User: I want to learn what makes a binder better against the ribosomal RNA large subunit methyltransferase H of a cyanobacterium, an enzyme that methylates ribosomal RNA. I have two sequences to start from.
Target: MQGVKARIIAVGKIKKKWIAAGVNEYLKRLPRMEIQEIKDTGKEKEAEKILAMLKQYDNLIVLSEDGEMFDSIELSQLLNQEMAQDVVFAIGGQDGVSETLKQSARRVLSLSRLTFPHELARLILVEQIYRAQTIINHQSYHR
Starting binder, 87 residues: EEEENETEEEREDRKFRRKMGEIIKTEMIRLLFEQGKLSGNVDENVDEQVKEFFKQVGGYDKDSPKDVKKVKKLVKKILKEVLEELQ

In silico complex, binder last:
Amino acid sequence: MQGVKARIIAVGKIKKKWIAAGVNEYLKRLPRMEIQEIKDTGKEKEAEKILAMLKQYDNLIVLSEDGEMFDSIELSQLLNQEMAQDVVFAIGGQDGVSETLKQSARRVLSLSRLTFPHELARLILVEQIYRAQTIINHQSYHR
Amino acid sequence: EEEENETEEEREDRKFRRKMGEIIKTEMIRLLFEQGKLSGNVDENVDEQVKEFFKQVGGYDKDSPKDVKKVKKLVKKILKEVLEELQ
Repeated sequence: MQGVKARIIAVGKIKKKWIAAGVNEYLKRLPRMEIQEIKDTGKEKEAEKILAMLKQYDNLIVLSEDGEMFDSIELSQLLNQEMAQDVVFAIGGQDGVSETLKQSARRVLSLSRLTFPHELARLILVEQIYRAQTIINHQSYHR
Repeated sequence: EEEENETEEEREDRKFRRKMGEIIKTEMIRLLFEQGKLSGNVDENVDEQVKEFFKQVGGYDKDSPKDVKKVKKLVKKILKEVLEELQ
């Protein structure tokens, strides 16, 4: 098993260069991860776009402040399922995500009870995914 | 502890995680101050933020006395610097 596989569909551009650089550094270490960026067009149109980007068996996970909190072990278990559908994370823009998108999701998760700017949320997500990969690899080493 | 069956690749990974974690934690602490969730007295925040640091940032071993000492010093430095920046 070589690295976790997932997609991130994120609304908006990263304007801060240090955030973009940080995301890039994590992506170099996550060769099976993709980030797809969509325009900030309002949360209802964004939901329509995100849903149209899903493949038949994609497992949509929406990130929202009101989602379920999770820890690194839970994330690693989610990403380590060998028979699991492809995981797709959705990160909303400045106005968050619509109820339509949340209702379509397999899971609605929260990175923190803090309100993060959407750029920082993207960086935190890739960091958390990388940490989950490390946990998965550590478990494999101890077998 | 670094030498216990750790490859050069694993060492580089740990250094990367530490570097990125410090940057991310600094921004998280800034947000916590801005949202009124931390005390203006740095010392009152240290124990909780050290505990949160080990949950949030990879590359440090919470069972290593050396790493605990490093993290405590780092968290205290971050708290102080961010608080000064915001005043």
How does this design sit on the target?

Model: Everything I say about structure or binding here is a computer prediction; none of it has been measured at the bench. In the model, the binder's first helix does most of the work. D13, F16 and R17 meet the target around Y130, with F16 also reaching E25, Y26 and R29. M20, I23, I24 and E27 continue along W18, G22, Y26 and the 120s helix. M28, L31, L32 and Q35 finish on the loop from L114 to P117, where Q35's side chain hydrogen-bonds to the backbone of T115. A second contact comes from the end of helix 2, where the backbone of F54, K55 and Q56 hydrogen-bonds to the target's R131.

User: Take K55 first, on helix 2. Would you expect K55R to destabilise the complex?

Model: No, predicted stability stays about the same, so the parent sequence is unchanged. K55 meets the target's R131 through its backbone, and R55 keeps that hydrogen bond. Both side chains are long and positively charged, so the swap probably changes little.

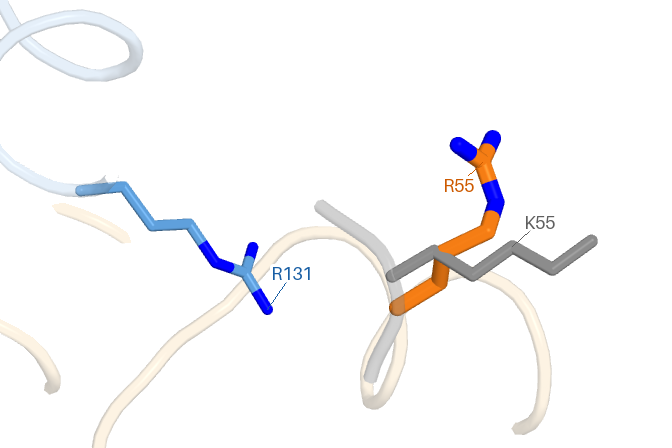
Close-up of K55R, with the old side chain in gray, the new one in orange and the target's R131 in blue. Each close-up shows one of several predicted models, with close polar atoms joined by dashes; the text goes by what most predictions agree on, which may be fewer bonds.

User: K37 is in the loop after helix 1. Would the binder bind better or worse after K37Y?

Model: Far worse, by prediction, and the parent sequence stands. K37 only grazes the target's R113 and L114, yet with Y37 the model finds no binding arrangement it trusts. A bulky aromatic ring may fit poorly here, though such slight contacts don't really explain so large a drop.

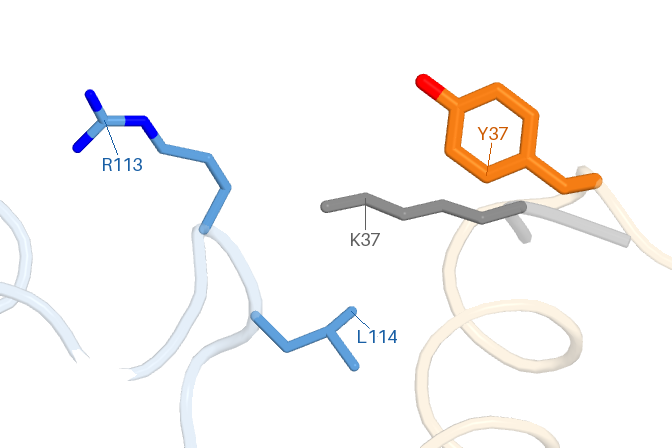
Close-up of K37Y, laid onto the earlier design's pose, with the target's R113 and L114.

User: V57 follows helix 2 and makes only slight contact with the target's R131. How should the V57F design be ranked against the parent sequence?

Model: Above it, on the predictions, so V57F is carried forward. F57 packs against the target's E127 and hydrogen-bonds to R131 through its backbone. Next door, Q56 gains a hydrogen bond to E127, while K55 gives up its backbone bond to R131. The larger side chain probably helps by covering surface that valine is too small to reach.

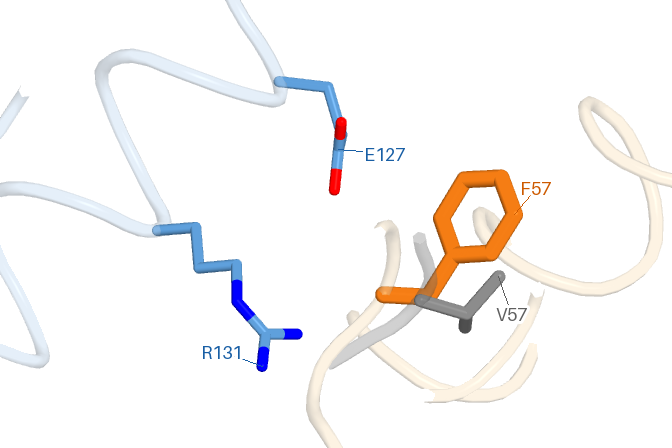
Close-up of V57F, with the target's E127 and R131.

User: With F57 in place, consider F53 on helix 2, which has no steady contact with the target. Does F53Y reduce binding?

Model: Yes, the predicted loss is large, and the parent sequence stays as it is. The model no longer places the binder with any confidence. Target contacts can't explain this, since F53 has none to lose. One possibility is that the added hydroxyl, being polar, upsets packing within the binder itself.

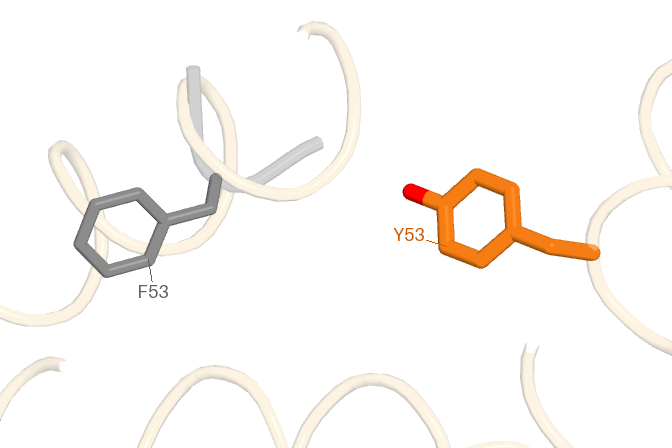
Close-up of F53Y, laid onto the earlier design's pose, with no target residue near enough to be drawn.

User: Now two mutations on helix 1: R17M, at a residue that packs on the target's Y130, and E27D, at one that packs on W18 and L120. Would you expect the pair to destabilise the complex?

Model: Yes, the complex is predicted to be far less stable, and neither mutation is kept. M17 actually touches more of the target, packing on Y130, R131 and T134. D27 keeps W18 but loses L120, as its shorter side chain might suggest. The binder also shifts, and Q56 loses its hydrogen bond to E127. The two changes come together, so the blame can't be divided.

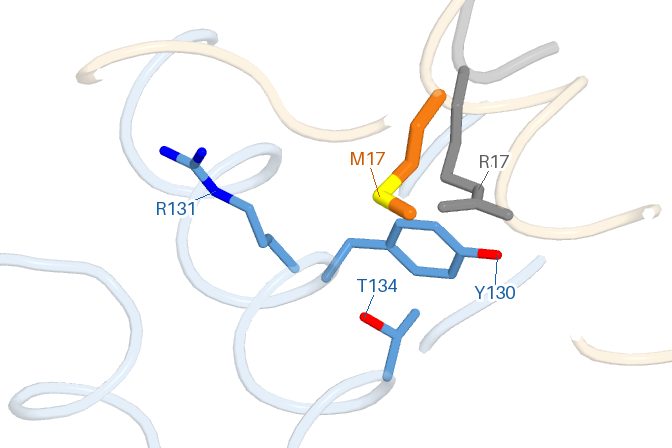
Close-up of R17M, with the target's Y130, R131 and T134.

User: What about F16D with Q56H? F16 packs on the target's E25, Y26 and R29, while Q56 bonds to E127 and, through its backbone, to Q128. Would the binder bind better or worse?

Model: Much worse, apparently, in the model, and the parent sequence remains. No dependable binding arrangement survives. F16D puts a small negative charge where a large ring was, close to the target's own negative E25, which is a likely problem. How much Q56H adds is unknown.

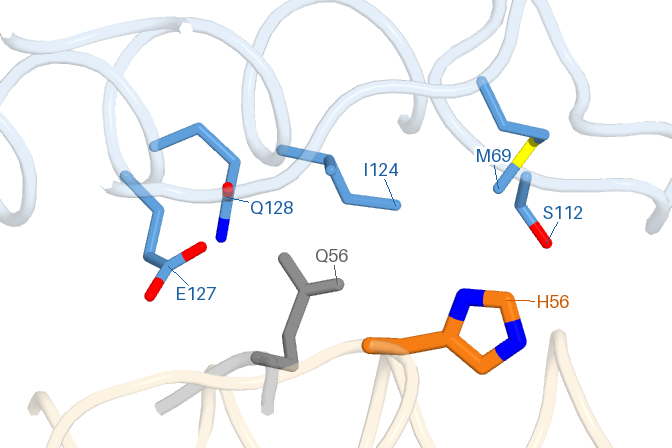
Close-up of Q56H, laid onto the earlier design's pose, with the target's M69, S112, I124, E127 and Q128.

User: I23 on helix 1 packs against the target's W18. How should I23Q be ranked against the parent sequence?

Model: Below it, by prediction, so I23 stays for now. Q23 still packs on W18, but the binder resettles. M20 gains L123, K37 gains L114, and Q56's backbone bonds to S112. In exchange, M28 loses F116, and Q56 loses its bonds to E127 and Q128. Glutamine is more polar than isoleucine, which may suit the greasy face of W18 less well.

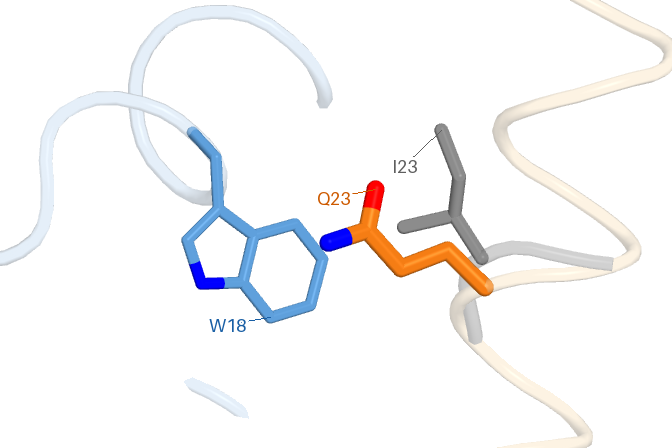
Close-up of I23Q, with the target's W18.

User: Next come Q35T and F57D together. Q35 hydrogen-bonds to the backbone of the target's T115, and F57 packs on E127. Do they reduce binding?

Model: Yes, severely, according to the predictions, and both are dropped. The model can't settle on a way for this design to bind. D57 would bring a negative charge towards the target's negative E127 in place of a ring, a plausible source of repulsion. Threonine is also shorter than glutamine, but the pair can't show which change matters more.

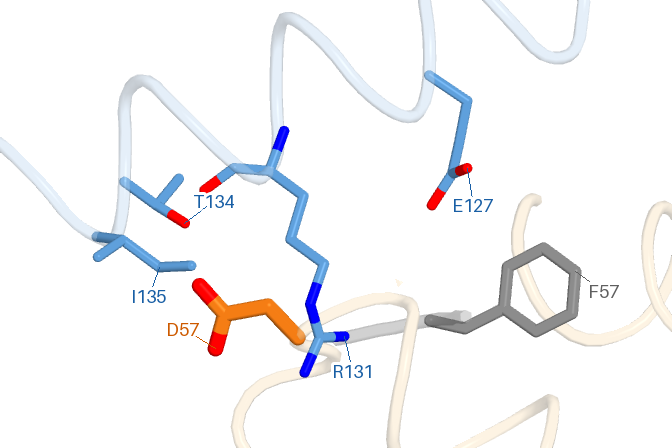
Close-up of F57D, laid onto the earlier design's pose, with the target's E127, R131, T134 and I135.

User: Then Q35E with Q56E, which swaps two neutral side chains for acids of similar size. Would you expect that to destabilise the complex?

Model: Yes, very much so in the model, and the parent sequence stands. Again there is no trustworthy bound structure. Q56 hydrogen-bonds to the target's E127, so an acid there sets negative against negative, a likely penalty. Q35E may also weaken the contact with T115's backbone, but the two effects aren't separated.

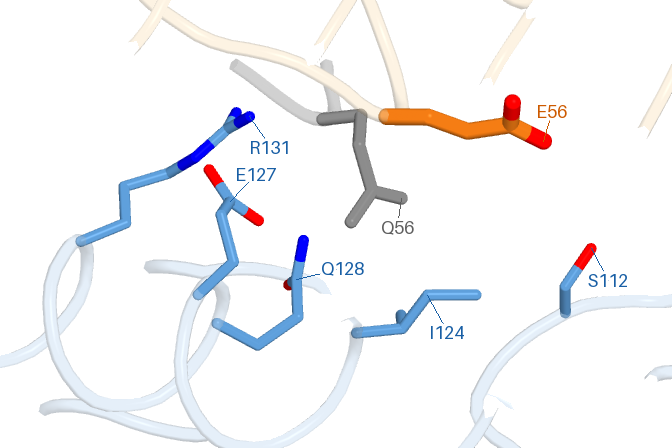
Close-up of Q56E, with the target's S112, I124, E127, Q128 and R131.

User: D13, on helix 1, now forms a salt bridge with the target's R29 and a hydrogen bond to Y130. Would the binder bind better or worse after D13I?

Model: Far worse, the model suggests, so D13 is retained. I13 still packs on R29 and Y130, but it has no charge to pair with R29 and can't hydrogen-bond through its side chain. That lost pairing is the likeliest reason. The binder also moves: Q56 swaps its bonds to E127 and Q128 for contacts with S112 and L114, and F57 loses its backbone bond to R131.

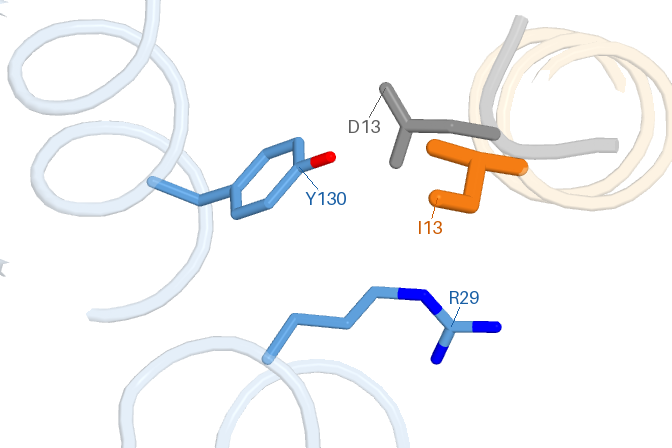
Close-up of D13I, with the target's R29 and Y130.

User: L32, near the end of helix 1, packs on the target's L114. How should L32G be ranked against the parent sequence?

Model: Above it, in the predictions, and L32G joins V57F in the parent sequence. G32 has no side chain and hardly meets L114. Elsewhere, I24 now packs on I124, Q35 packs on T115 as well as bonding to it, and Q56's backbone reaches R131. Perhaps the smaller residue lets its neighbours sit closer, but the contacts only hint at that.

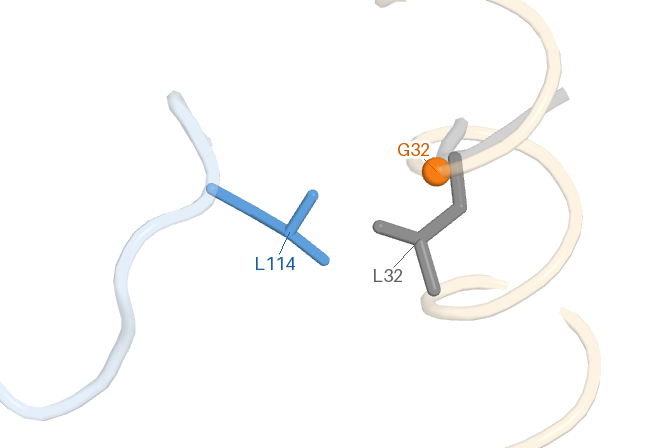
Close-up of L32G, with the target's L114.

User: On that new parent, try M28S with K55E. M28 packs on the target's L114, F116 and I124, while K55 lies loosely by S72 and R131. Do these reduce binding?

Model: Yes, predicted binding is plainly weaker, and neither is adopted. S28 is small and polar, and it only brushes the three residues that M28 covers. E55 gains a backbone hydrogen bond to R131, which doesn't make up the difference. Losing the greasy methionine is the likelier cause, though the pair leaves some doubt.

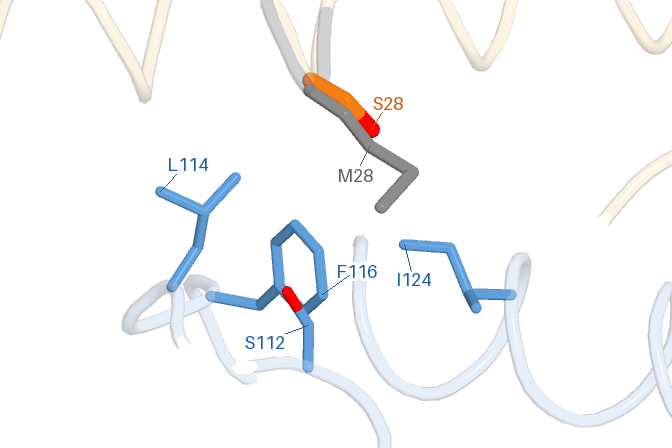
Close-up of M28S, with the target's S112, L114, F116 and I124.

User: M20 packs on the target's Y26, and F57 packs on E127. Would you expect M20G with F57L to destabilise the complex?

Model: Yes, the predicted loss is large, and the parent sequence holds. G20 has almost nothing to offer Y26. L57 keeps the backbone bond to R131 but no longer packs on E127. Both mutations remove side-chain bulk from the interface, which probably costs contact, but their shares can't be told apart.

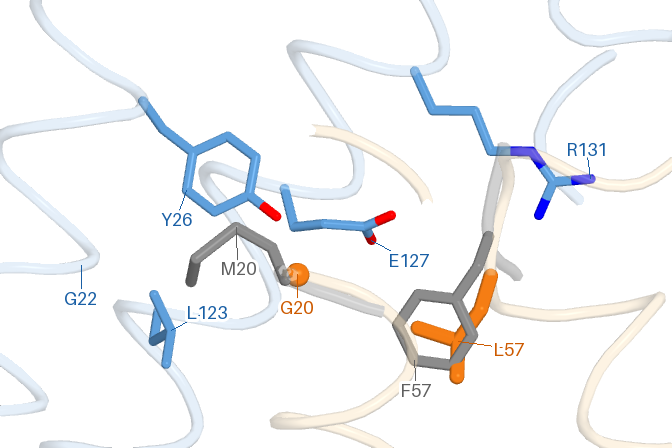
Close-up of F57L and M20G, with the target's G22, Y26, L123, E127 and R131.

User: Now R17L and Q35I. R17 packs on the target's Y130, and Q35 both bonds to T115's backbone and packs on that residue. Would the binder bind better or worse?

Model: Much worse, by prediction, and both original residues remain. The model offers no reliable placement. I35 can't make the side-chain hydrogen bond to T115, a likely part of the loss. R17L removes a positive charge as well, so the result belongs to the pair.

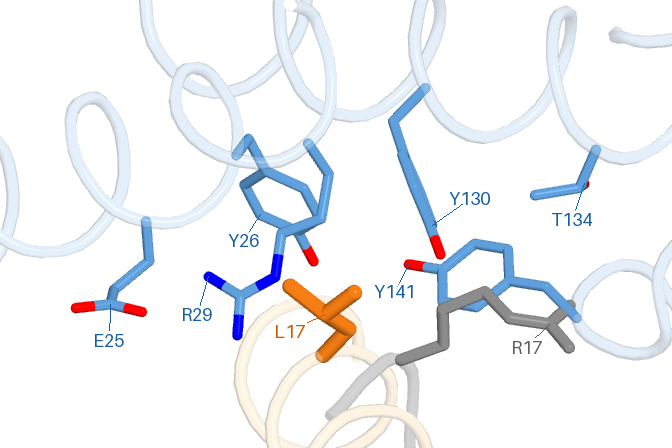
Close-up of R17L, laid out with the target's E25, Y26, R29, Y130, T134 and Y141.

User: Let's return to I23Q, this time with Q56L. Q56 now touches the target only through its backbone, at Q128 and R131. How does this design rank against the parent sequence?

Model: Above it, the model predicts, so both mutations are carried forward. Q23 still packs on W18, and L56 keeps its backbone bond to Q128 but not the one to R131. D13 regains its salt bridge with R29, and M20 now also packs on G22 and L123. I23Q alone was predicted to be worse, but on a parent that still had L32. Either Q56L or the changed background could account for the difference.

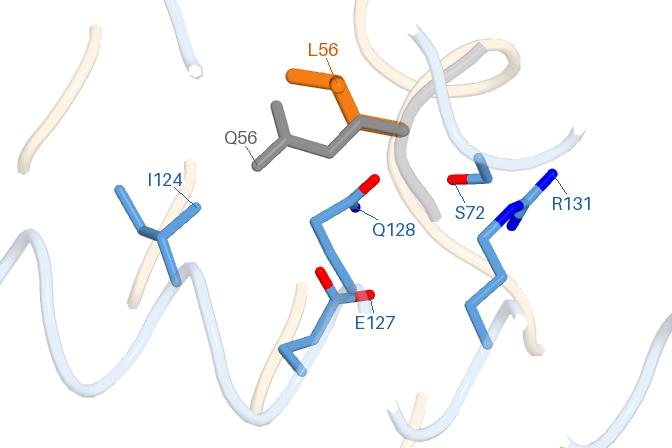
Close-up of Q56L, with the target's S72, I124, E127, Q128 and R131.

User: I24 packs on the target's L123, I124 and E127. Does I24T reduce binding?

Model: Yes, predicted binding drops, and I24 stays. T24 keeps only I124. The binder shifts, so that D13 and R17 both lose Y130, while F16 gains G22, R17 gains Y141 and E27 forms a salt bridge with K16. Threonine is smaller and more polar than isoleucine, so it probably fills this greasy patch less well.

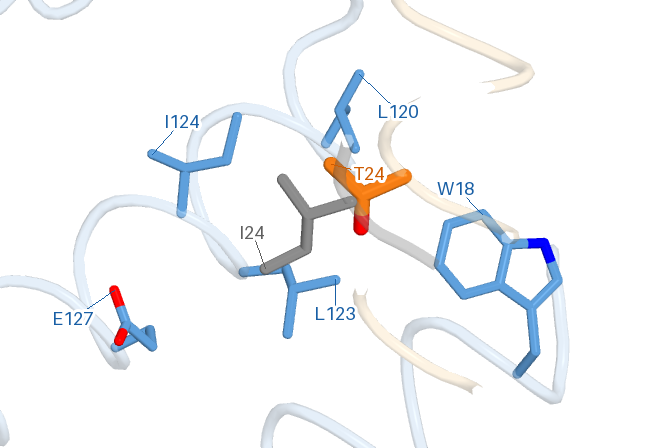
Close-up of I24T, with the target's W18, L120, L123, I124 and E127.

User: And F16L with K37Q? F16 packs on the target's E25, Y26 and R29, and K37's side chain now hydrogen-bonds to the backbone of R113. Would you expect the pair to destabilise the complex?

Model: Yes, it is predicted to be less stable, so the parent sequence is kept. L16 touches the same three residues, but without an aromatic ring. Q37 packs on L114 and gives up the bond to R113, which may be part of the cost. The pair doesn't say which change weighs more.

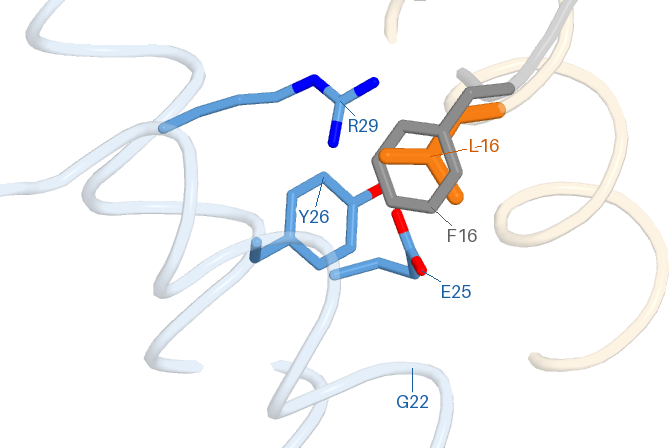
Close-up of F16L, with the target's G22, E25, Y26 and R29.

User: So which design is best overall?

Model: It is the one carrying V57F, L32G, I23Q and Q56L, predicted to bind far better than the starting design. The model is confident of its interface, though whether it really binds is unknown.
Best design: EEEENETEEEREDRKFRRKMGEQIKTEMIRLGFEQGKLSGNVDENVDEQVKEFFKLFGGYDKDSPKDVKKVKKLVKKILKEVLEELQ

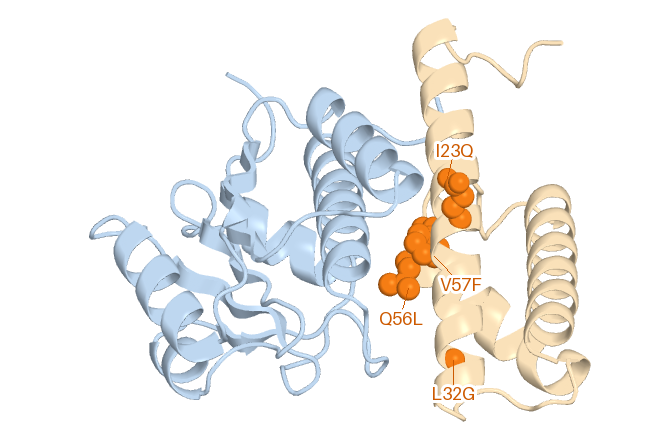
The whole final complex, target in pale blue and binder in pale orange, with the side chains that differ from the start as orange spheres.

User: What does this target want from a binder, then?

Model: The predictions favor a first helix that combines greasy packing with a few well-placed polar contacts. The clearest lessons come from mutations made alone. Keep an acid at D13 to pair with the target's R29, and a bulky greasy residue at I24 for L123 and I124. A large aromatic at position 57 suits E127 and R131 better than valine, and glycine at 32 is favored over leucine beside L114. Avoid tyrosine at 37 and at 53, even though the contacts don't explain why.

Other lessons are less certain, because the mutations came in pairs. The predictions favor keeping F16 by Y26 and R29, R17 by Y130, M20 by Y26, and M28 by L114 and F116. They also favor Q35, whose side chain bonds to T115's backbone: threonine, glutamate and isoleucine all appear in designs that fare far worse. Near E127, added acids at 56 or 57 look risky. Position 55 tolerates arginine as well as lysine. Glutamine at 23 appears to depend on its surroundings, so it is best judged together with L56 and G32.